# Swapping side chains on a minibinder for a DUF3846 domain-containing protein

The target was a DUF3846 domain-containing protein.

Target sequence: MRVYGFKKDEQGFMDIENTLQAEQEFVGGLIECTVLTEEIDLVCNDEGWLIGLEPRVMIRELETIIAGDCFICRHDRQGNFKSIKDEDLELINSKVKPISEEALFKAVLLNYFGLL

Starting binder: MTFRERLYRRLRRPVLESYVRHPDRVEAAFRRLRRHRRRYRGNRRESDEERLERLREAARAFAADPGNPENEEAHWRAIIAYGGFAGVLAAARQ

Here is the predicted structure of the unmutated complex.
Amino acid sequence: MRVYGFKKDEQGFMDIENTLQAEQEFVGGLIECTVLTEEIDLVCNDEGWLIGLEPRVMIRELETIIAGDCFICRHDRQGNFKSIKDEDLELINSKVKPISEEALFKAVLLNYFGLL
Amino acid sequence: MTFRERLYRRLRRPVLESYVRHPDRVEAAFRRLRRHRRRYRGNRRESDEERLERLREAARAFAADPGNPENEEAHWRAIIAYGGFAGVLAAARQ
């Protein structure tokens, strides 16, 4: 299965087995899927922030930051995961932005001034 | 100390107190952050409803005995479990 993955200092098309075990190994735990579109999911660790994983991705519309290695794939009408397409990259970039711990803290310092 | 640890140390007390003082405003902010549909594959530790109920219970325990470090830690962890980092920031702004 071809996915668009986000790992530390690495992002792009990646190949993983379409098995729950391989998908859980990729994210480092139990998975949580956020629906980005009717056919596209972001798959991440279900408790990444709680266990202290580093940020990887911001979901633009939600302003939610995903902690830990994660990937984007399609799903069928039965909810089974399937491969992302090359054409999907423009849509993916419109929905998510890679984010580093440094970029996150710069953004927080700006917002924190508004709270103090 | 990491950037996250430094930031959490500064935000921790304001965040805990904000949810106790303004639970409806903080929960409304969390609903906005969680408005996208979720799908499931495999087992889950708990539902969103269970995480939210645990957060409310931890907040009540913290408010009843705020000097108790176990209550403080339970409330803090419940906020992170439900809202993530974005939830910490949203609570701090209320």

Every structure and change in binding described here was predicted, not measured.

## Around the target's Trp49 and Leu50

The first round tried I80A in the binder's fourth helix, where Ile80 rested against the target's Trp49 and Leu50. The swap was predicted to destabilize the complex severely, so the starting binder remained the working design. The variant could not be placed reliably on the target, possibly because alanine is too short to cover these hydrophobic side chains.

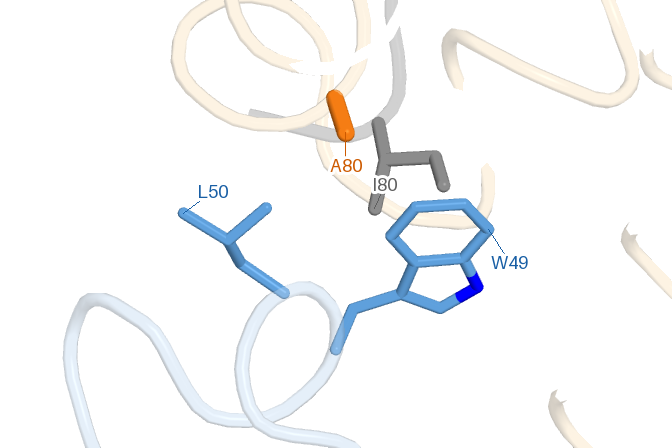
I80A, with the old side chain in gray, the new one in orange and the target's Trp49 and Leu50 in blue. The close-ups each come from a single predicted structure, whose polar contacts are dashed; only those that persist from model to model count as bonds in the text.

Round 2 made R4K in the first helix. The binder's Arg4 lay against the target's Trp49 and Gly52, hydrogen-bonded to the backbone of Gly52 and Leu53, and formed a salt bridge with Glu101. Computed binding went down, and the swap was dropped. Lysine kept the packing and the bond to Gly52 but lost Leu53 and Glu101. Positive charge alone was apparently insufficient: arginine's broad guanidinium group can engage more partners at once.

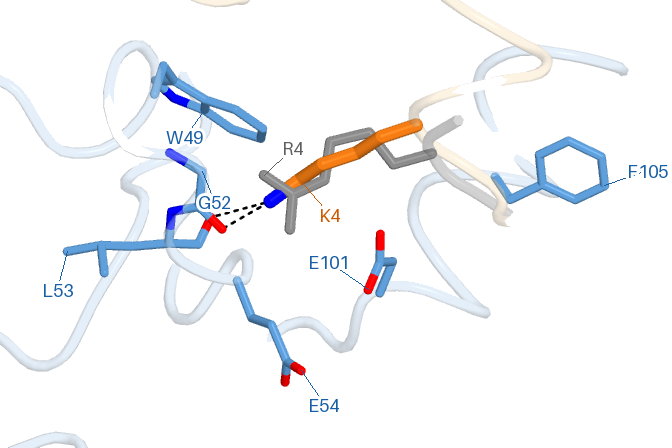
R4K beside the target's Trp49, Gly52, Leu53 and Glu101.

Next came R77W, at a fourth-helix arginine that leaned on the target's Leu50. It was predicted to be deleterious and was not kept. The tryptophan only grazed the target's Trp49 and Leu50. Although the binder's Phe3 and Arg4 found new contacts, Arg4 lost its original hydrogen bonds and salt bridge, suggesting that the bulky ring disturbed the neighboring polar network.

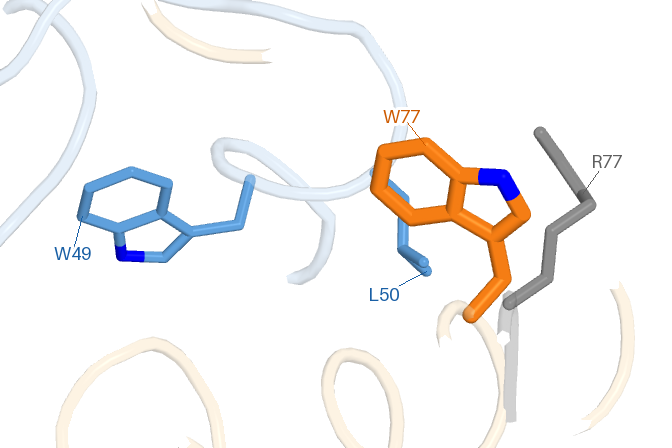
R77W next to the target's Trp49 and Leu50.

## The binder's first two helices, long loop and hydrophobic contacts

Round 4 introduced L33W in the second helix, where Leu33 made a backbone hydrogen bond to the target's Thr64. The modelled interaction got weaker, and leucine stayed. Tryptophan spread over the target's Thr34, Ile59, Leu62 and Thr64, but the hydrogen bond disappeared. The added packing may not have repaid the cost of fitting in a large ring.

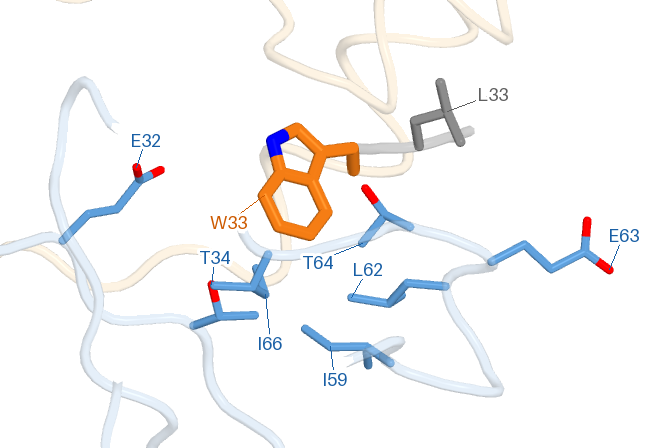
L33W among the target's Thr34, Ile59, Leu62 and Thr64.

In round 5, Y8E replaced a first-helix tyrosine that just brushed the target's Trp49. This was predicted to diminish binding and was discarded. Glutamate found no lasting partner on the target, and the binder's Arg4 lost its bonds to the target's Gly52 and Glu101. A negative charge one helical turn from Arg4 may have competed for it.

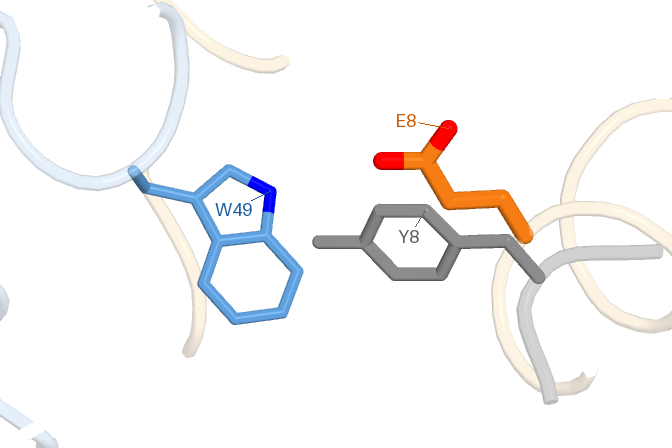
Y8E near the target's Trp49.

Round 6 combined R35P in the second helix, R38K in the long loop after it and R77K in the fourth helix. On the target, Arg35 had touched Leu62 and bonded to the Glu61 backbone, Arg38 had touched Glu32, and Arg77 had touched Leu50. Computed binding fell sharply, and the set was dropped. The new residues kept the packing, and Lys38 even added a salt bridge to the target's Glu32, but the Glu61 bond was gone. Proline may have strained the helix, though no single swap can be blamed.

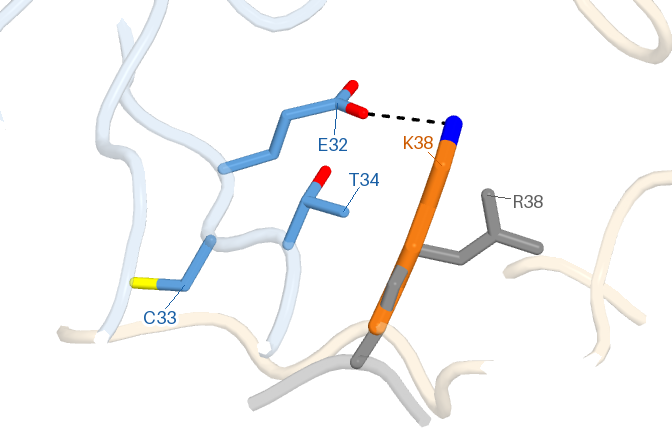
R38K alongside the target's Glu32, Cys33 and Thr34.

Round 7 joined the loop swaps R37Y and N43L with F85Y in the fifth helix. The binder's Arg37 paired backbone to backbone with the target's Val35, Asn43 skimmed the target's Leu30, and Phe85 nestled among the target's Trp49, Leu104 and Val108. The trio was predicted to be strongly deleterious and was set aside. No dependable arrangement of the complex emerged. Burying a tyrosine hydroxyl among hydrophobic residues could be costly, but the loop swaps might equally have been responsible.

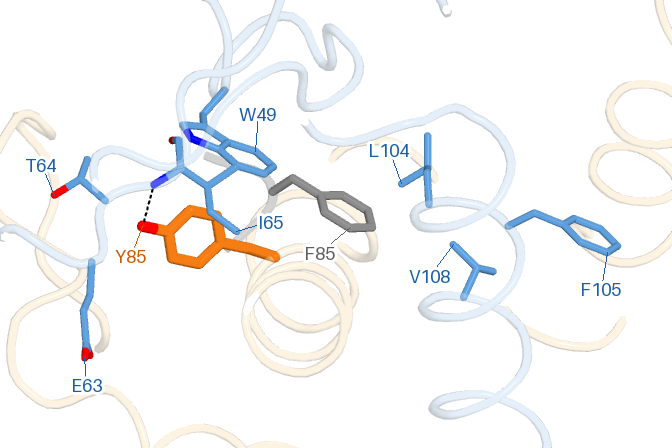
F85Y with the target's Trp49, Leu104, Phe105 and Val108.

L7F, L33A and R35I made up round 8. In the first helix, Leu7 sat against the target's Phe105 and Val108, while the binder's Leu33 and Arg35 held the target's Thr64, Glu61 and Leu62. Together the swaps were predicted to destabilize the complex, and none was retained. Phe7 reached the same partners as leucine, whereas Ala33 and Ile35 made no persistent contact. Loosening the second helix's hold is one plausible explanation.

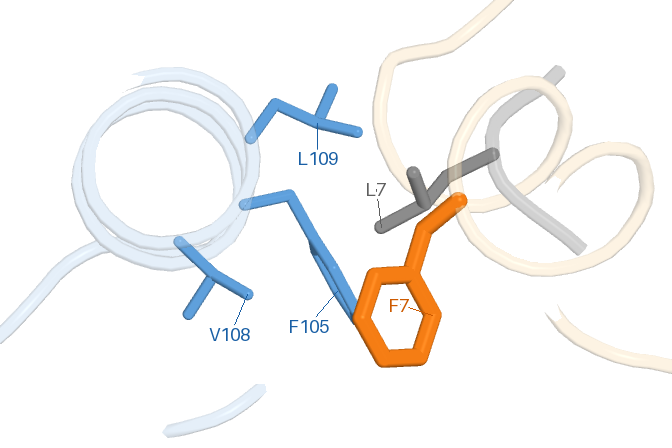
L7F facing the target's Phe105, Val108 and Leu109.

Round 9 tested L7Y, R38A and R45F. The binder's Leu7 still met the target's Phe105 and Val108, and Arg38 the target's Glu32. Further along the loop, Arg45 touched the target's Leu30 and formed salt bridges with Asp46 and Glu47. The modelled interaction became much weaker, leaving the working design unchanged. The variant's position was too uncertain to read contacts from, but removing arginines that faced acidic residues may have contributed.

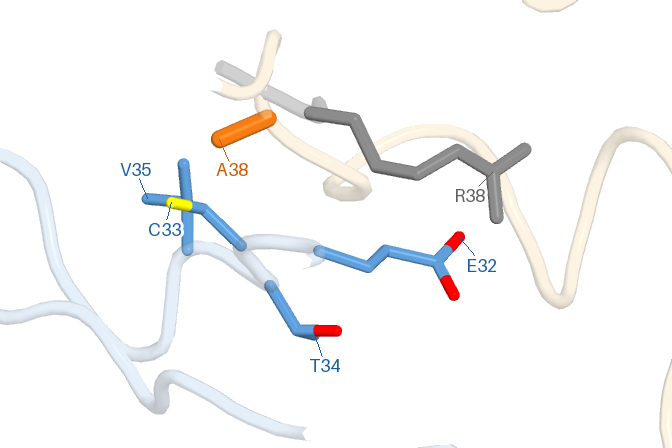
R38A beside the target's Glu32, Cys33, Thr34 and Val35.

Round 10 brought together H36P, R45A and I80F. The loop's His36 touched the target's Leu62, Arg45 paired with the target's Asp46 and Glu47, and Ile80 covered the target's Trp49 and Leu50. The set was predicted to diminish binding greatly and was abandoned. The binder shifted, with Pro36 against the target's Thr34 and Leu62, Phe80 on isoleucine's former partners and Ala45 out of steady contact. The lost salt bridges, a stiffer loop or the larger ring could each have mattered.

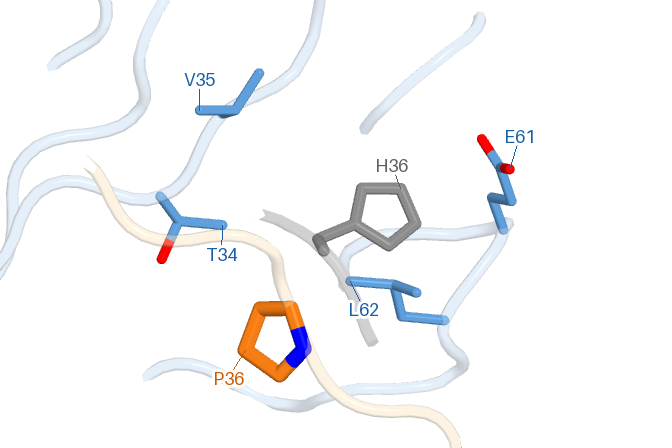
H36P near the target's Thr34, Val35 and Leu62.

## The target's Phe105 helix, Trp49 patch and Cys33 strand

Round 11 made F3M near the start of the first helix, where Phe3 lay against the target's Phe105. The swap was predicted to stabilize the complex, and it entered the working design. Methionine kept that contact and also reached the target's Glu102 and Lys106, probably because a flexible chain could follow the helix surface better than a rigid ring. Distant contacts changed too, including a new salt bridge from the binder's Arg35 to the target's Glu63.

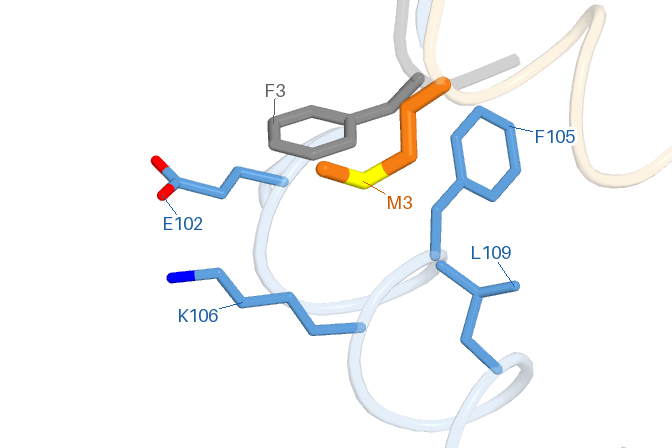
F3M against the target's Glu102, Phe105, Lys106 and Leu109.

Round 12 applied I80A to this Met3 design, in which Ile80 still sat on the target's Trp49 and Leu50. Computed binding dropped steeply, and isoleucine was retained. Alanine scarcely reached Leu50, and the binder moved on the target. The same outcome in two backgrounds suggested that Ile80's bulk helped to seat the binder.

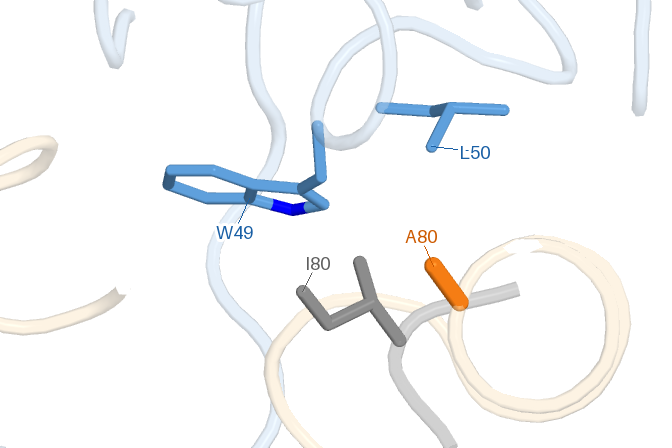
I80A opposite the target's Trp49 and Leu50.

In round 13 the swaps were L33K, R38Y and R77F. The binder's Leu33 now touched the target's Glu63, and Arg77 the target's Leu50. Arg38 had settled against the target's Val35 and His75, with a backbone bond to Cys33 and a salt bridge to Asp41. A large destabilization was predicted, so the set was rejected. Lys33 gained a salt bridge to Glu63 as the binder's Arg35 lost its own, and Phe77 stayed on Leu50. Tyr38 preserved the backbone pairing but left His75 and offered Asp41 a hydrogen bond in place of a charge pair, which may explain part of the loss.

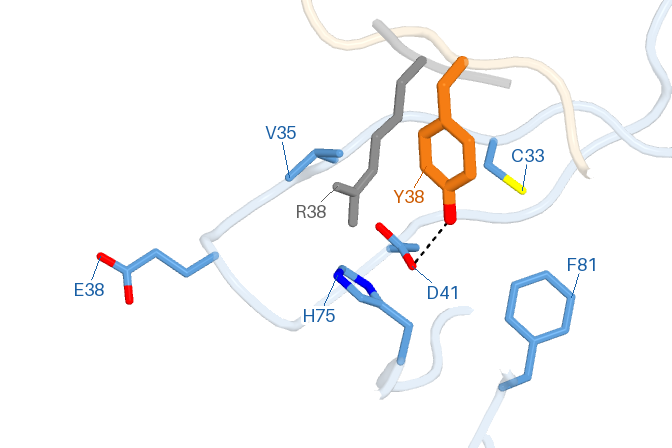
R38Y among the target's Cys33, Val35, Asp41 and His75.

Round 14 tried R4L, I80Y and R93E. The binder's Arg4 linked the target's Trp49, Gly52, Leu53, Glu101 and Phe105, Ile80 covered the target's Trp49 and Leu50, and Arg93, in the fifth helix, touched the target's Leu115. The combination was predicted to be highly deleterious and went no further. No trustworthy placement was found. Positions 4 and 80 had each been sensitive alone, so changing both was a likely cause.

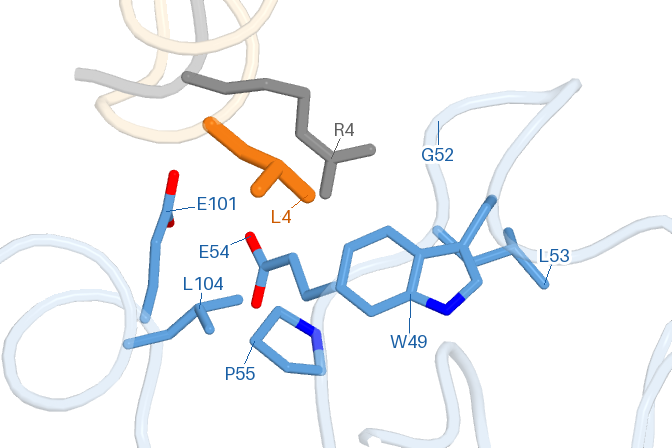
R4L with the target's Trp49, Gly52, Leu53 and Glu101.

## The two ends of the binder

Round 15 made only R93I, replacing the arginine that rested on the target's Leu115. The modelled interaction weakened, and the swap was not adopted. Isoleucine made no consistent contact, perhaps because it lacked both arginine's reach and a polar tip. The binder's Arg35 also lost its salt bridge to the target's Glu63, a change the local contacts did not explain.

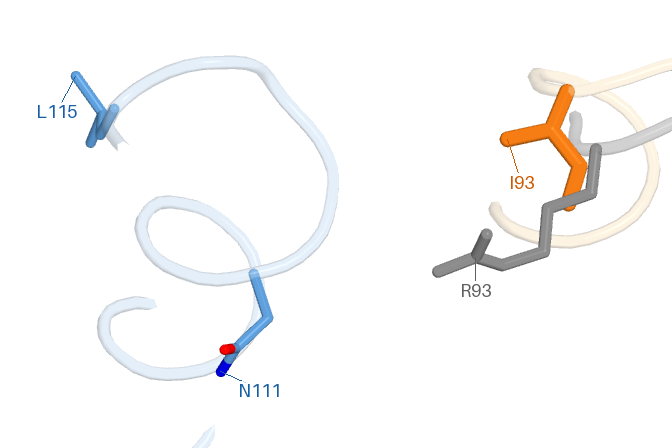
R93I near the target's Asn111 and Leu115.

Round 16 combined L7V, G42K and R93D. The binder's Leu7 lay against the target's Phe105, Val108 and Leu109, the loop's Gly42 was just within reach of the target's Leu20, and Arg93 touched the target's Leu115. The set was predicted to boost binding, and all three swaps joined the working design.

Val7 kept leucine's partners, Lys42 only brushed the target's Leu20 and Asn80, and Asp93 hydrogen-bonded to the target's Tyr112. The binder's Arg6, Tyr8 and Leu11 gained contacts with the target's Leu109, Phe105 and Phe113, respectively. The smaller valine may have let the two helices settle closer, but its share cannot be separated from those of the other swaps.

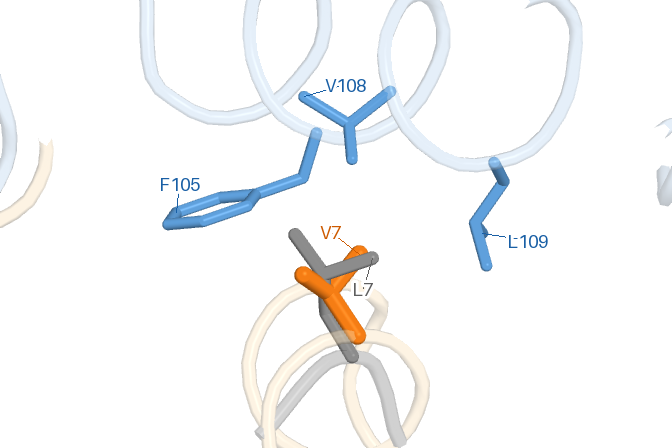
L7V facing the target's Phe105, Val108 and Leu109.

M3E, Y8M and A86R followed in round 17. The binder's Met3 stretched across the target's Glu102, Phe105, Lys106 and Leu109, Tyr8 also touched Phe105, and Ala86, in the fifth helix, grazed the target's Glu63 and Thr64. Computed binding went far down, and none was kept. Met8 held Phe105 and Arg86 formed a salt bridge with Glu63, but the binder shifted, Glu3 had no steady partner, and Arg4 left the target's Trp49, Gly52 and Leu53. A charge in methionine's largely hydrophobic seat may have dislodged the first helix.

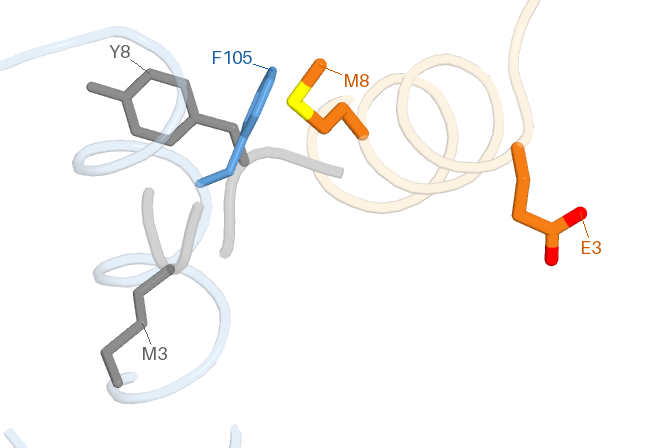
M3E and Y8M around the target's Phe105, with the old binder laid onto the new pose.

Round 18 introduced M3F, Y8F and H36Y. The binder's Met3 and Tyr8 both met the target's Phe105 helix, while His36 touched the target's Leu62 and now paired with its Val35 backbone. These swaps were predicted to destabilize the complex greatly and were discarded. The variant had no reliable position, so contacts could not explain the result. Undoing F3M probably contributed, although the other swaps were never tried alone.

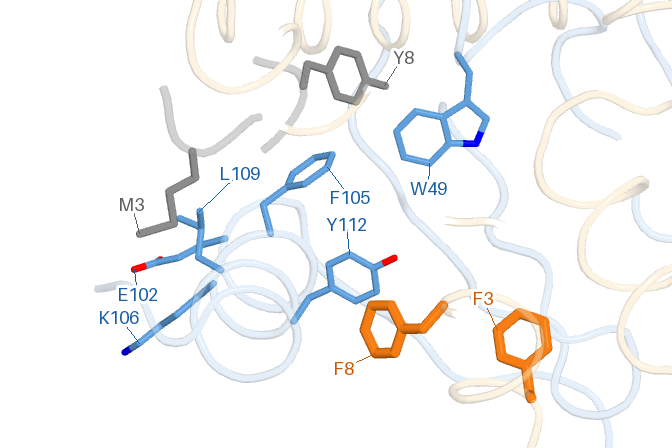
M3F and Y8F near the target's Trp49, Glu102, Phe105 and Leu109, with the variant laid onto the earlier design's pose.

Round 19 tested R4M. The binder's Arg4 lay against the target's Trp49, Gly52 and Phe105, bonded to the Leu53 backbone and paired with Glu101. The modelled interaction got far weaker, and arginine stayed. Methionine touched the target's Glu101 and Leu104 without any polar bond, and the binder's Met3 and Arg6 lost packing too. Arginine's polar tip therefore seemed to help position this whole end of the helix.

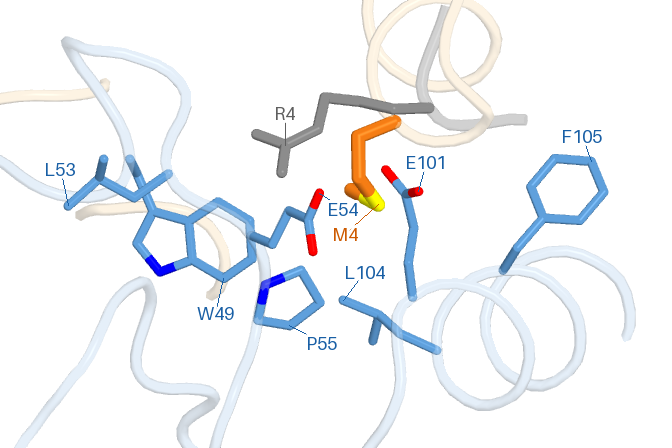
R4M beside the target's Trp49, Leu53, Glu101 and Leu104.

## The whole interface

The best design came from round 16 and carried F3M, L7V, G42K and R93D. Its computed binding was far above that of the starting binder, and its interface was predicted with confidence.

Final binder: MTMRERVYRRLRRPVLESYVRHPDRVEAAFRRLRRHRRRYRKNRRESDEERLERLREAARAFAADPGNPENEEAHWRAIIAYGGFAGVLAAADQ

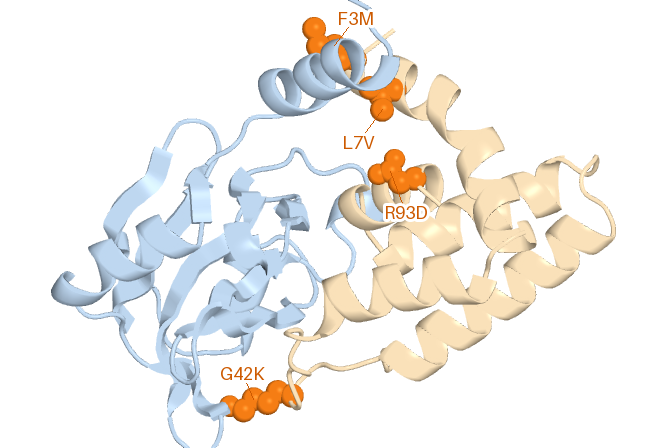
The whole final complex, with the target in pale blue, the binder in pale orange and the side chains that differ from the start as orange spheres.

The predictions most clearly favored keeping two binder anchors. Position 4 needed arginine, which tied the target's Trp49 region to Glu101, and neither lysine nor methionine could replace it. Position 80 needed hydrophobic bulk over the target's Trp49 and Leu50. Isoleucine served, alanine appeared too small, and aromatic rings were tried only in deleterious combinations.

Along the target's Phe105 helix, the predictions favored flexible methionine over phenylalanine at binder position 3, with Tyr8, Leu11 and Phe85 completing the hydrophobic face. Compact Val7, Lys42 and hydrogen-bonding Asp93 were favored as a group. Elsewhere, the preferred model paired the binder's loop backbone with the target's Cys33 and Val35, and set binder arginines 34, 37, 38 and 51 against the target's acidic Glu32, Asp41 and Asp46.

The predictions argued against tryptophan at binder positions 33 and 77, glutamate at 8 and isoleucine at 93. With less certainty, since the swaps came in groups, they also disfavored proline at 35 or 36, a negative charge at 3, and removing the loop's arginines at 38 and 45.